Reshaping a minibinder against a MaoC-like domain

A phenylalanine lies on a strand of this target, a MaoC-like domain-containing protein from Myxococcota, offering an aromatic ring among several arginines. A 90-residue minibinder covers it. Every structure and binding effect described here is computed, and nothing has been measured.

Target: MPIPDDFEQESLYAPSQWYVHDVLEIDRDGDRVVALIDTNRIGELVEAQRPWPGHEPHLPGAVAIQVTGTLGNLHALYVLGLKASEGWVGYGTHVRDARFRKMGRIGPPIHATLTATRKRQMQGVWFVNYRFVFEQDGEPVYESEQTAAWRRHPGAAS

Starting binder: MSEELEEVYKEILEALLELIEEAKKSDEKAALFEYVVDAEGLDITGNDLLDVLEDVAEEVGLDADEQIIHAYGLEPGGKIRLLAYIDFER

Here is the predicted structure of the unmutated complex.
């Protein structure tokens, strides 16, 4: 399915920085989001890769990290109901056990999965632990665990 | 640990002990912990605050991995805000 229309209105980054091109699943009960990275649409960070021997076109590590942010934003909006227009913004902090299992190749799509492994709310702050697994052709290319806190700032909602 | 981080440790420890005491009096099972440091000109990072809270939590008998979800934010003026959800039940 295409990315929902209101995500552009509510996302923390403009579409050019999502690096997610389709949303395949939003599972509210399972706290899971699956999205698609079309590796042919990453843009400048792939186009700028110089063709030295052994330096084949690949998924940039910076794009993988940015996609974890996009997935967190999708989960915050569509699972937790946290709208930037209502003042919700996220503090992203620890990236733990980040591993690039295999080189992500350009051509085949990547399926990027977020699972929220813990979530708690207290006094207008949501705390979430995430697990990320990115797969290409059924094989893992990136994994990490991360934590975020989402806080409502009434002044920012205006 | 630097002298600045030792002072942060003491402040977080005092704040956490106070939070635990208040939770006992109110029979609360969880609480929001918040700590702000002015880090302008100091060698203190947000990761330092996360690490200090984990160490302080272990000192007071909390299991940081099981009972704490914590994060930080960078704010204007060189301030760092530490936020944590603390579950007092195991």
């Amino acid at each position: 399915m295409p990315i929902p229309d209101d995500f552009e209105q509510e996302s923390l980054y403009a579409p050019s920085q999502w690096y997610v091109h389709d949303v395949l699943e939003i599972d509210r009960d399972g706290d899971r989001v699956v999205a698609l990275i079309d590796t042919n649409r990453i843009g400048e960070l792939v186009e700028a890769q110089r063709p030295w021997p052994g330096h084949e076109p690949h998924l940039p590590g910076a794009v993988a990290i940015q996609v974890t942010g996009t997935l967190g934003n999708l989960h915050a909006l569509y699972v937790l109901g946290l709208k930037a227009s209502e003042g919700w913004v996220g503090y992203g902090t620890h990236v733990r056990d980040a591993r690039f299992r295999k080189m992500g190749r350009i051509g085949p799509p990547i399926h990027a999965t977020l699972t929220a492994t813990r979530k708690r709310q207290m006094q207008g702050v949501w705390f979430v632990n995430y697990r990320f697994v990115f797969e290409q052709d059924g094989e893992p290319v990136y994994e990490s665990e991360q934590t975020a806190a989402w806080r409502r700032h009434p002044g920012a909602a205006s | 640990m630097s002298e600045e981080l030792e002072e942060v440790y003491k402040e977080i420890l005092e704040a956490l002990l106070e939070l635990i005491e208040e939770a006992k009096k109110s029979d609360e099972k969880a609480a929001l912990f918040e700590y702000v440091v002015d880090a302008e000109g100091l060698d203190i990072t947000g990761n330092d605050l996360l690490d200090v809270l984990e160490d302080v939590a272990e000192e007071v008998g909390l299991d940081a991995d099981e009972q704490i979800i914590h994060a930080y934010g960078l704010e204007p003026g060189g301030k760092i805000r530490l936020l944590a959800y603390i579950d007092f039940e195991r």

That ring is the target's Phe127, and the binder's Leu32, Ile69, Leu83 and Tyr85 all rest against it. Nearby, binder Glu34 forms a salt bridge with target Arg151. Below, residues numbered above 90 belong to the target and the rest to the binder. Each mutant is compared with the reference, the best design so far.

The first mutant combines Y72F and L83A. Tyr72 grazes the target's Tyr91 and Thr93, while Leu83 packs against Tyr91, Phe127 and Arg151. The modelled interface deteriorates, and no reliable pose emerges. Alanine may leave a cavity between the aromatic rings, though the two effects cannot be separated.

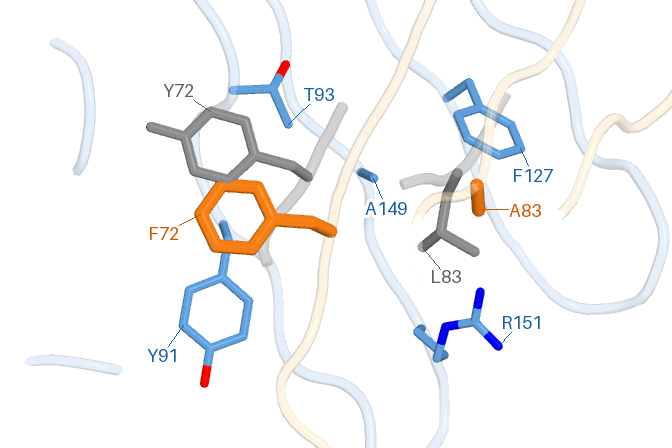
L83A and Y72F near Tyr91, Thr93, Phe127 and Arg151, with old side chains gray, new ones orange and target residues blue. These views use one predicted model apiece and draw its polar contacts as dashes; a bond that most other predictions lack is treated as absent in the text.

H70Y replaces a second-strand histidine that brushes the target's Arg96 and Thr147. It is predicted to be tolerated. Tyrosine hydrogen-bonds to Arg96, but without evident benefit.

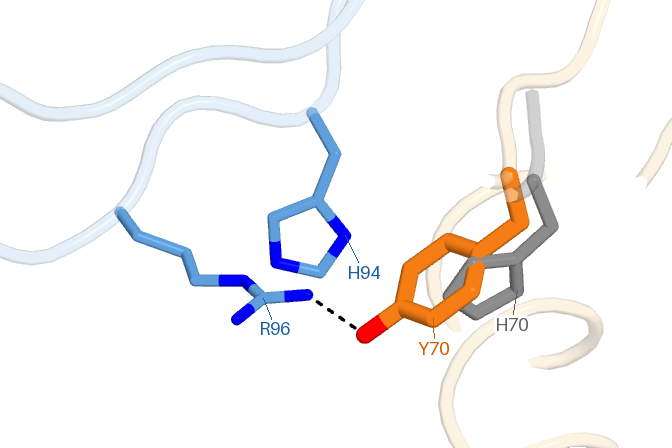
H70Y beside target His94 and Arg96.

D51Q, Q67Y and I69L come together. Asp51 has no lasting target contact, Gln67 skims Arg118, and Ile69 lies against Arg118, Arg120 and Phe127. Predicted affinity decreases, and the binder's placement becomes uncertain. Leucine's different branching may fit poorly, but any of the three could be responsible.

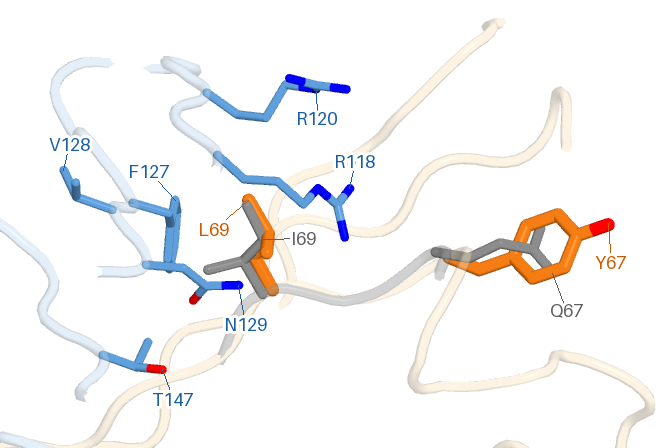
I69L and Q67Y near target Arg118, Arg120 and Phe127.

A30S adds a hydroxyl to a first-strand alanine that just reaches the target's Met122. The modelled interface is essentially unchanged. Serine makes the same faint contact, as might be expected of a small peripheral residue.

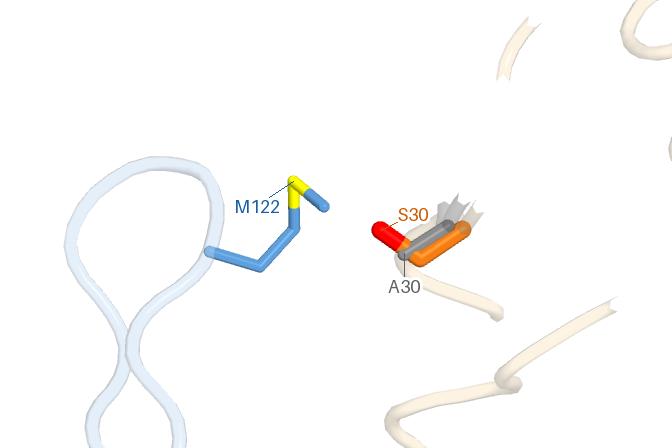
A30S beside target Met122.

Another mutant carries A30V, Q67L and Y85W. Ala30 and Gln67 are marginal contacts, whereas Tyr85, on the third strand, packs against the target's Arg120, Met122 and Phe127. The combination is predicted to be severely damaging, with no dependable pose. Tryptophan may be too bulky here, although it is not tested alone.

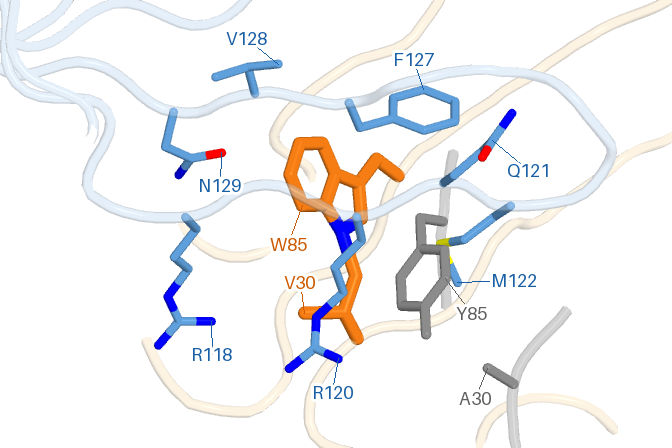
Y85W and A30V near target Arg120, Met122 and Phe127.

A30S returns with L50R and L83F. Leu50, on the second helix, rests on the target's His94, and Leu83 sits against Tyr91, Phe127 and Arg151. These substitutions are predicted to destabilize the complex, leaving its geometry unresolved. Since A30S alone is neutral, suspicion falls on the new charge at 50 or the larger ring at 83.

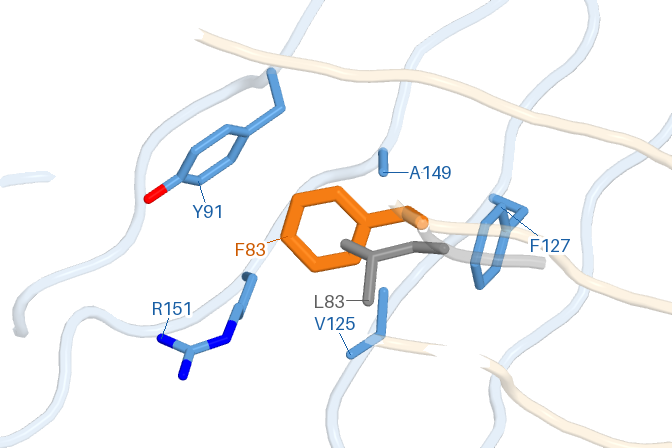
L83F among target Tyr91, Phe127 and Arg151.

E34L, D51G and E75Y each remove an acid. Glu34 pairs with the target's Arg151, Asp51 has no steady partner, and Glu75 lightly touches Tyr91. Predicted affinity decreases sharply, and no convincing pose is found. Leucine cannot keep the salt bridge, and glycine may also loosen the helix.

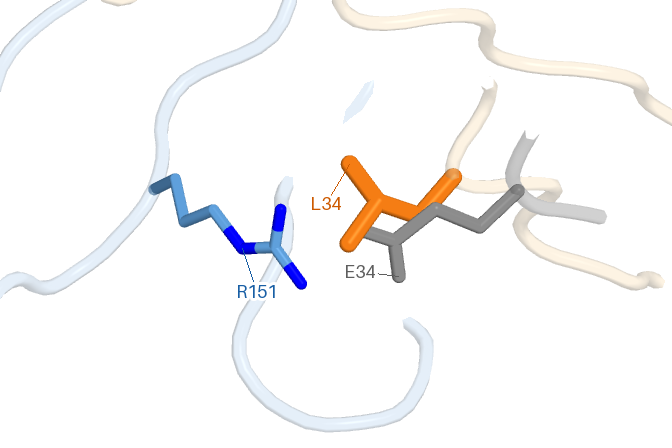
E34L beside target Arg151, overlaid on the earlier design's pose.

I68A and A84S alter strand residues that only graze the target, at Arg118 and Phe127 respectively. The pair is predicted to be damaging, and the docking is unreliable. Such faint contacts do not explain the loss, which might arise within the binder's own fold.

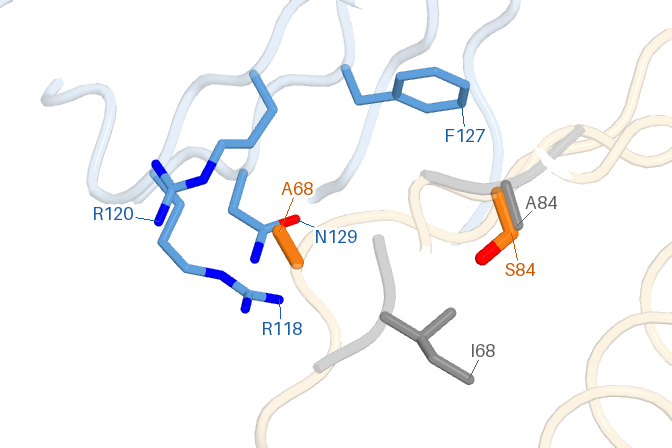
I68A and A84S near target Arg118 and Phe127, overlaid on the earlier design's pose.

L50P puts proline in place of the helical leucine touching the target's His94. Predicted affinity holds about level. Proline keeps that contact, while binder His70 gains packing against His94 and a backbone hydrogen bond to Thr147, perhaps offsetting the shorter side chain.

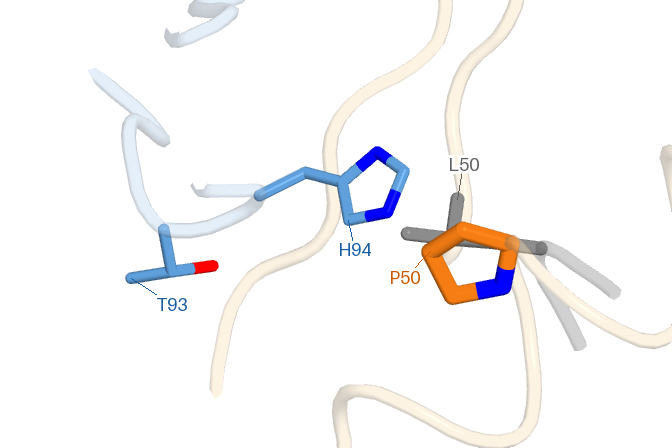
L50P beside target Thr93 and His94.

L50T changes the same leucine, joined by E75K at the glutamate bordering the target's Tyr91. The modelled interface deteriorates badly, with no trustworthy pose. Lysine may be unwelcome on this arginine-rich surface, but threonine could contribute too.

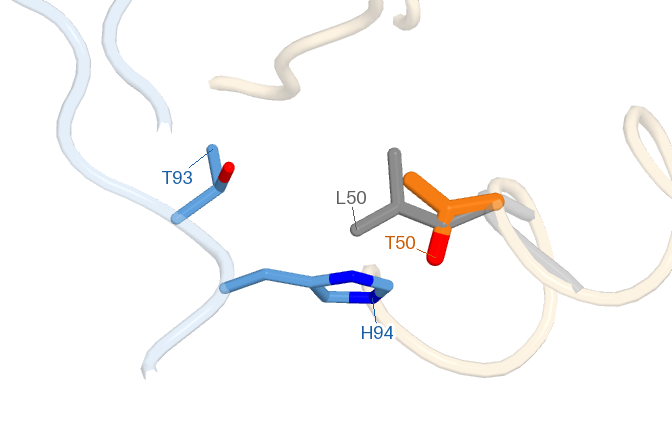
L50T near target Thr93 and His94, overlaid on the earlier design's pose.

L32M concerns a first-strand leucine packed against the target's Met122, Gln123, Val125 and Phe127. It is predicted to be advantageous and becomes the reference. Methionine keeps those partners, and binder Ile69 now reaches Val128. A flexible, unbranched chain probably settles more easily into this largely nonpolar patch.

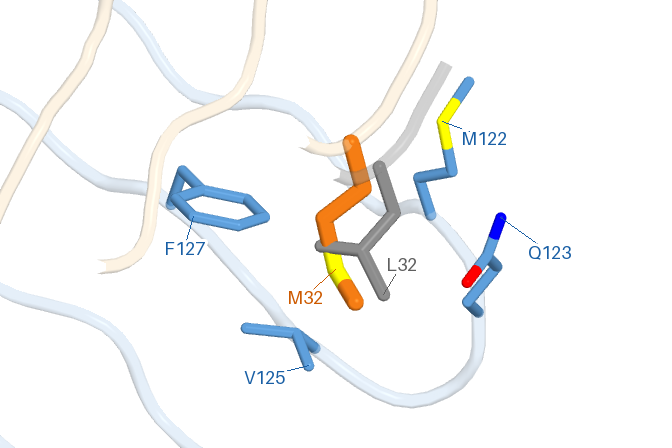
L32M against target Met122, Gln123, Val125 and Phe127.

V37Y enlarges a first-strand valine with no persistent target contact. There is no appreciable change in predicted affinity. Tyrosine finds no partner either, and the reference keeps valine.

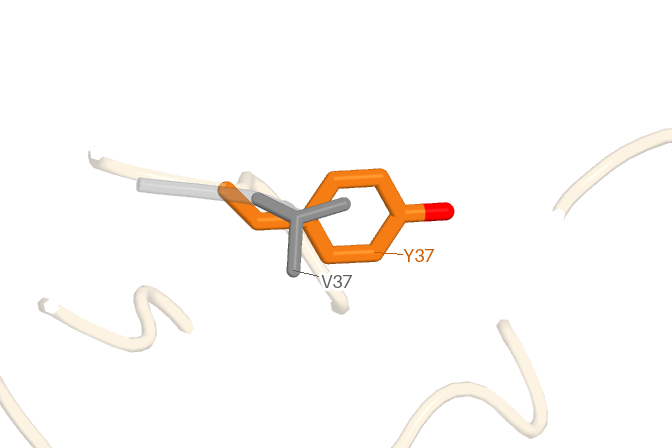
V37Y, with no target residue close enough to draw.

D51E, Y72A and R81V are tried together. Asp51 is away from the target, Tyr72 skims Tyr91 and Thr93, and Arg81 sits near the similarly charged Arg151. The modelled interface improves, and all three are carried forward. Glu51 and Val81 make no steady contact, but Ala72 forms a backbone-to-backbone hydrogen bond with target Gly92, and binder Ala71 and Glu75 now pack on Tyr91. Less bulk may let the strands meet while valine relieves repulsion, though neither effect is isolated.

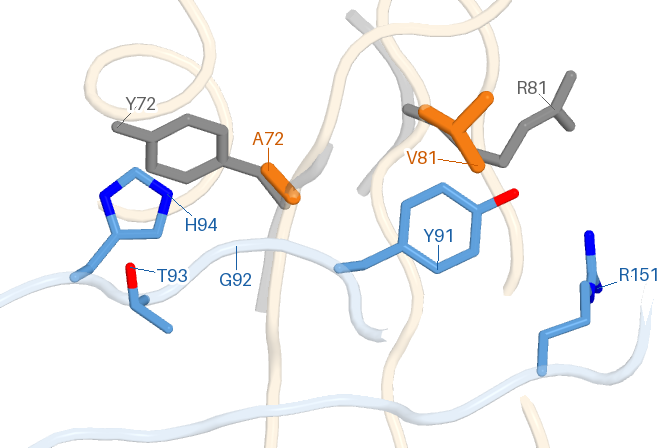
Y72A and R81V near target Tyr91, Gly92 and Arg151.

I68Y, A71T and E75M all fall on the second strand. In the new reference, Ile68 has a backbone hydrogen bond to the target's Arg118, Ala71 nestles against Tyr91, Ala148 and Ala149, and Glu75 both packs on and hydrogen-bonds to Tyr91. The trio is predicted to destabilize the complex greatly. Tyr68 hardly reaches Arg118, and Met75 loses its hold on the target. Thr71 hydrogen-bonds to the Gly92 backbone and His70 to Thr147, but Ala72 loses its bond to Gly92, and Leu83 leaves Tyr91 and Ala149. Threonine may crowd the strand pairing, with the other changes possibly adding to the cost.

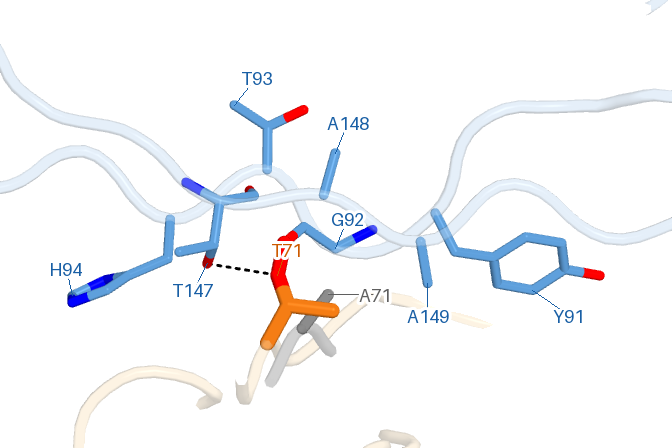
A71T among target Tyr91, Gly92, Ala148 and Ala149.

L50P is applied to this newer reference, where Leu50 still rests on the target's His94. This time predicted affinity decreases. Proline only brushes Thr93, although His70 gains the same contacts as before and Ala72 adds a backbone hydrogen bond to Thr93. Proline's tolerability seems to depend on whether it can still reach His94.

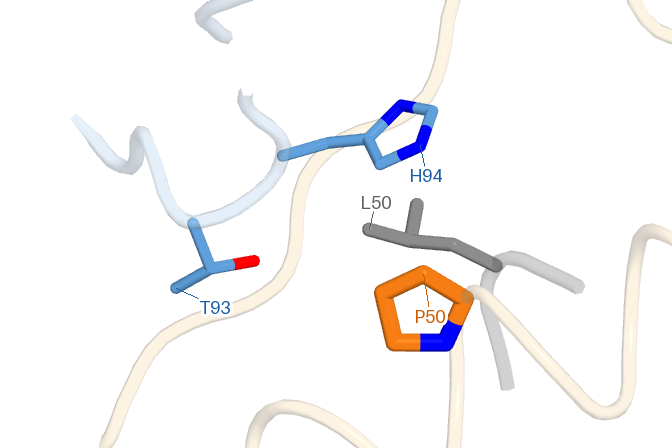
L50P near target Thr93 and His94.

E34I and Y85V replace the partner of target Arg151 and the ring lying on Arg120, Met122 and Phe127. The result is predicted to be highly damaging, and the pose is left undetermined. Losing both a charge pair and a broad packing surface is a plausible cause.

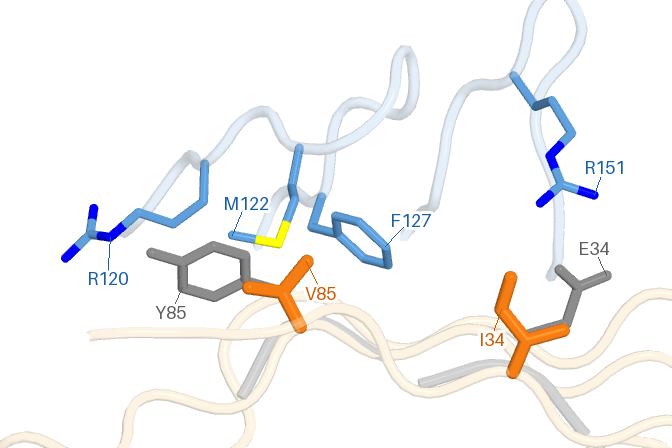
Y85V and E34I near target Arg120, Met122, Phe127 and Arg151, overlaid on the earlier design's pose.

I68F and I69M change neighbors on the second strand. Ile68 bonds through its backbone to the target's Arg118, and Ile69 contacts Arg118, Phe127, Val128, Asn129 and Thr147. Predicted affinity increases substantially, and both substitutions are kept. Phe68 has no steady target contact, while Met69 trades Thr147 for Arg120. Methionine may fit better along the arginines' nonpolar stems, but phenylalanine could help indirectly through the binder's fold.

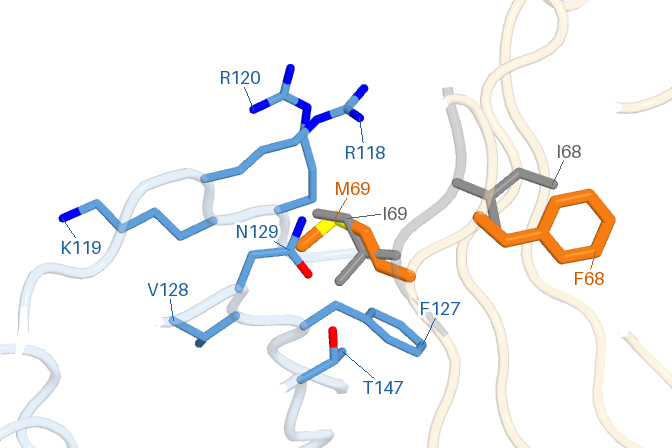
I69M and I68F near target Arg118, Arg120, Phe127, Val128 and Asn129.

This is the best design overall, carrying L32M, D51E, I68F, I69M, Y72A and R81V. Its interface is modelled with confidence, and its predicted binding is far better than the starting binder's.

Final binder: MSEELEEVYKEILEALLELIEEAKKSDEKAAMFEYVVDAEGLDITGNDLLEVLEDVAEEVGLDADEQFMHAAGLEPGGKIVLLAYIDFER

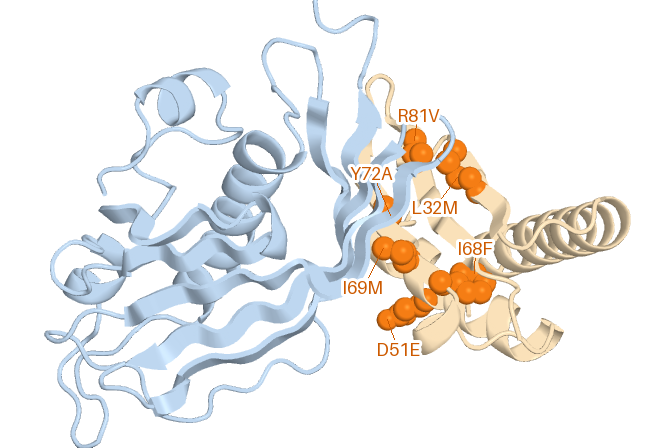
The final complex, with the target pale blue, the binder pale orange and side chains that differ from the start as orange spheres.

The predictions favor a nonpolar cover over the target's Phe127, with flexible methionines at binder positions 32 and 69, leucine at 83 and tyrosine at 85. They favor small residues at 71 and 72, where the binder's strand meets target Gly92, and leucine at 50 against His94. Acids complement the surrounding arginines: in the final model, binder Glu34 and Glu75 pair with Arg151, and Asp87 with Arg118. The changes to avoid appear to be positive charge near Arg151, loss of the acids at 34 and 75, resizing 83 or 85, and proline at 50. Only L32M improves the prediction as a lone substitution, and most of the other preferences are inferred from combined changes.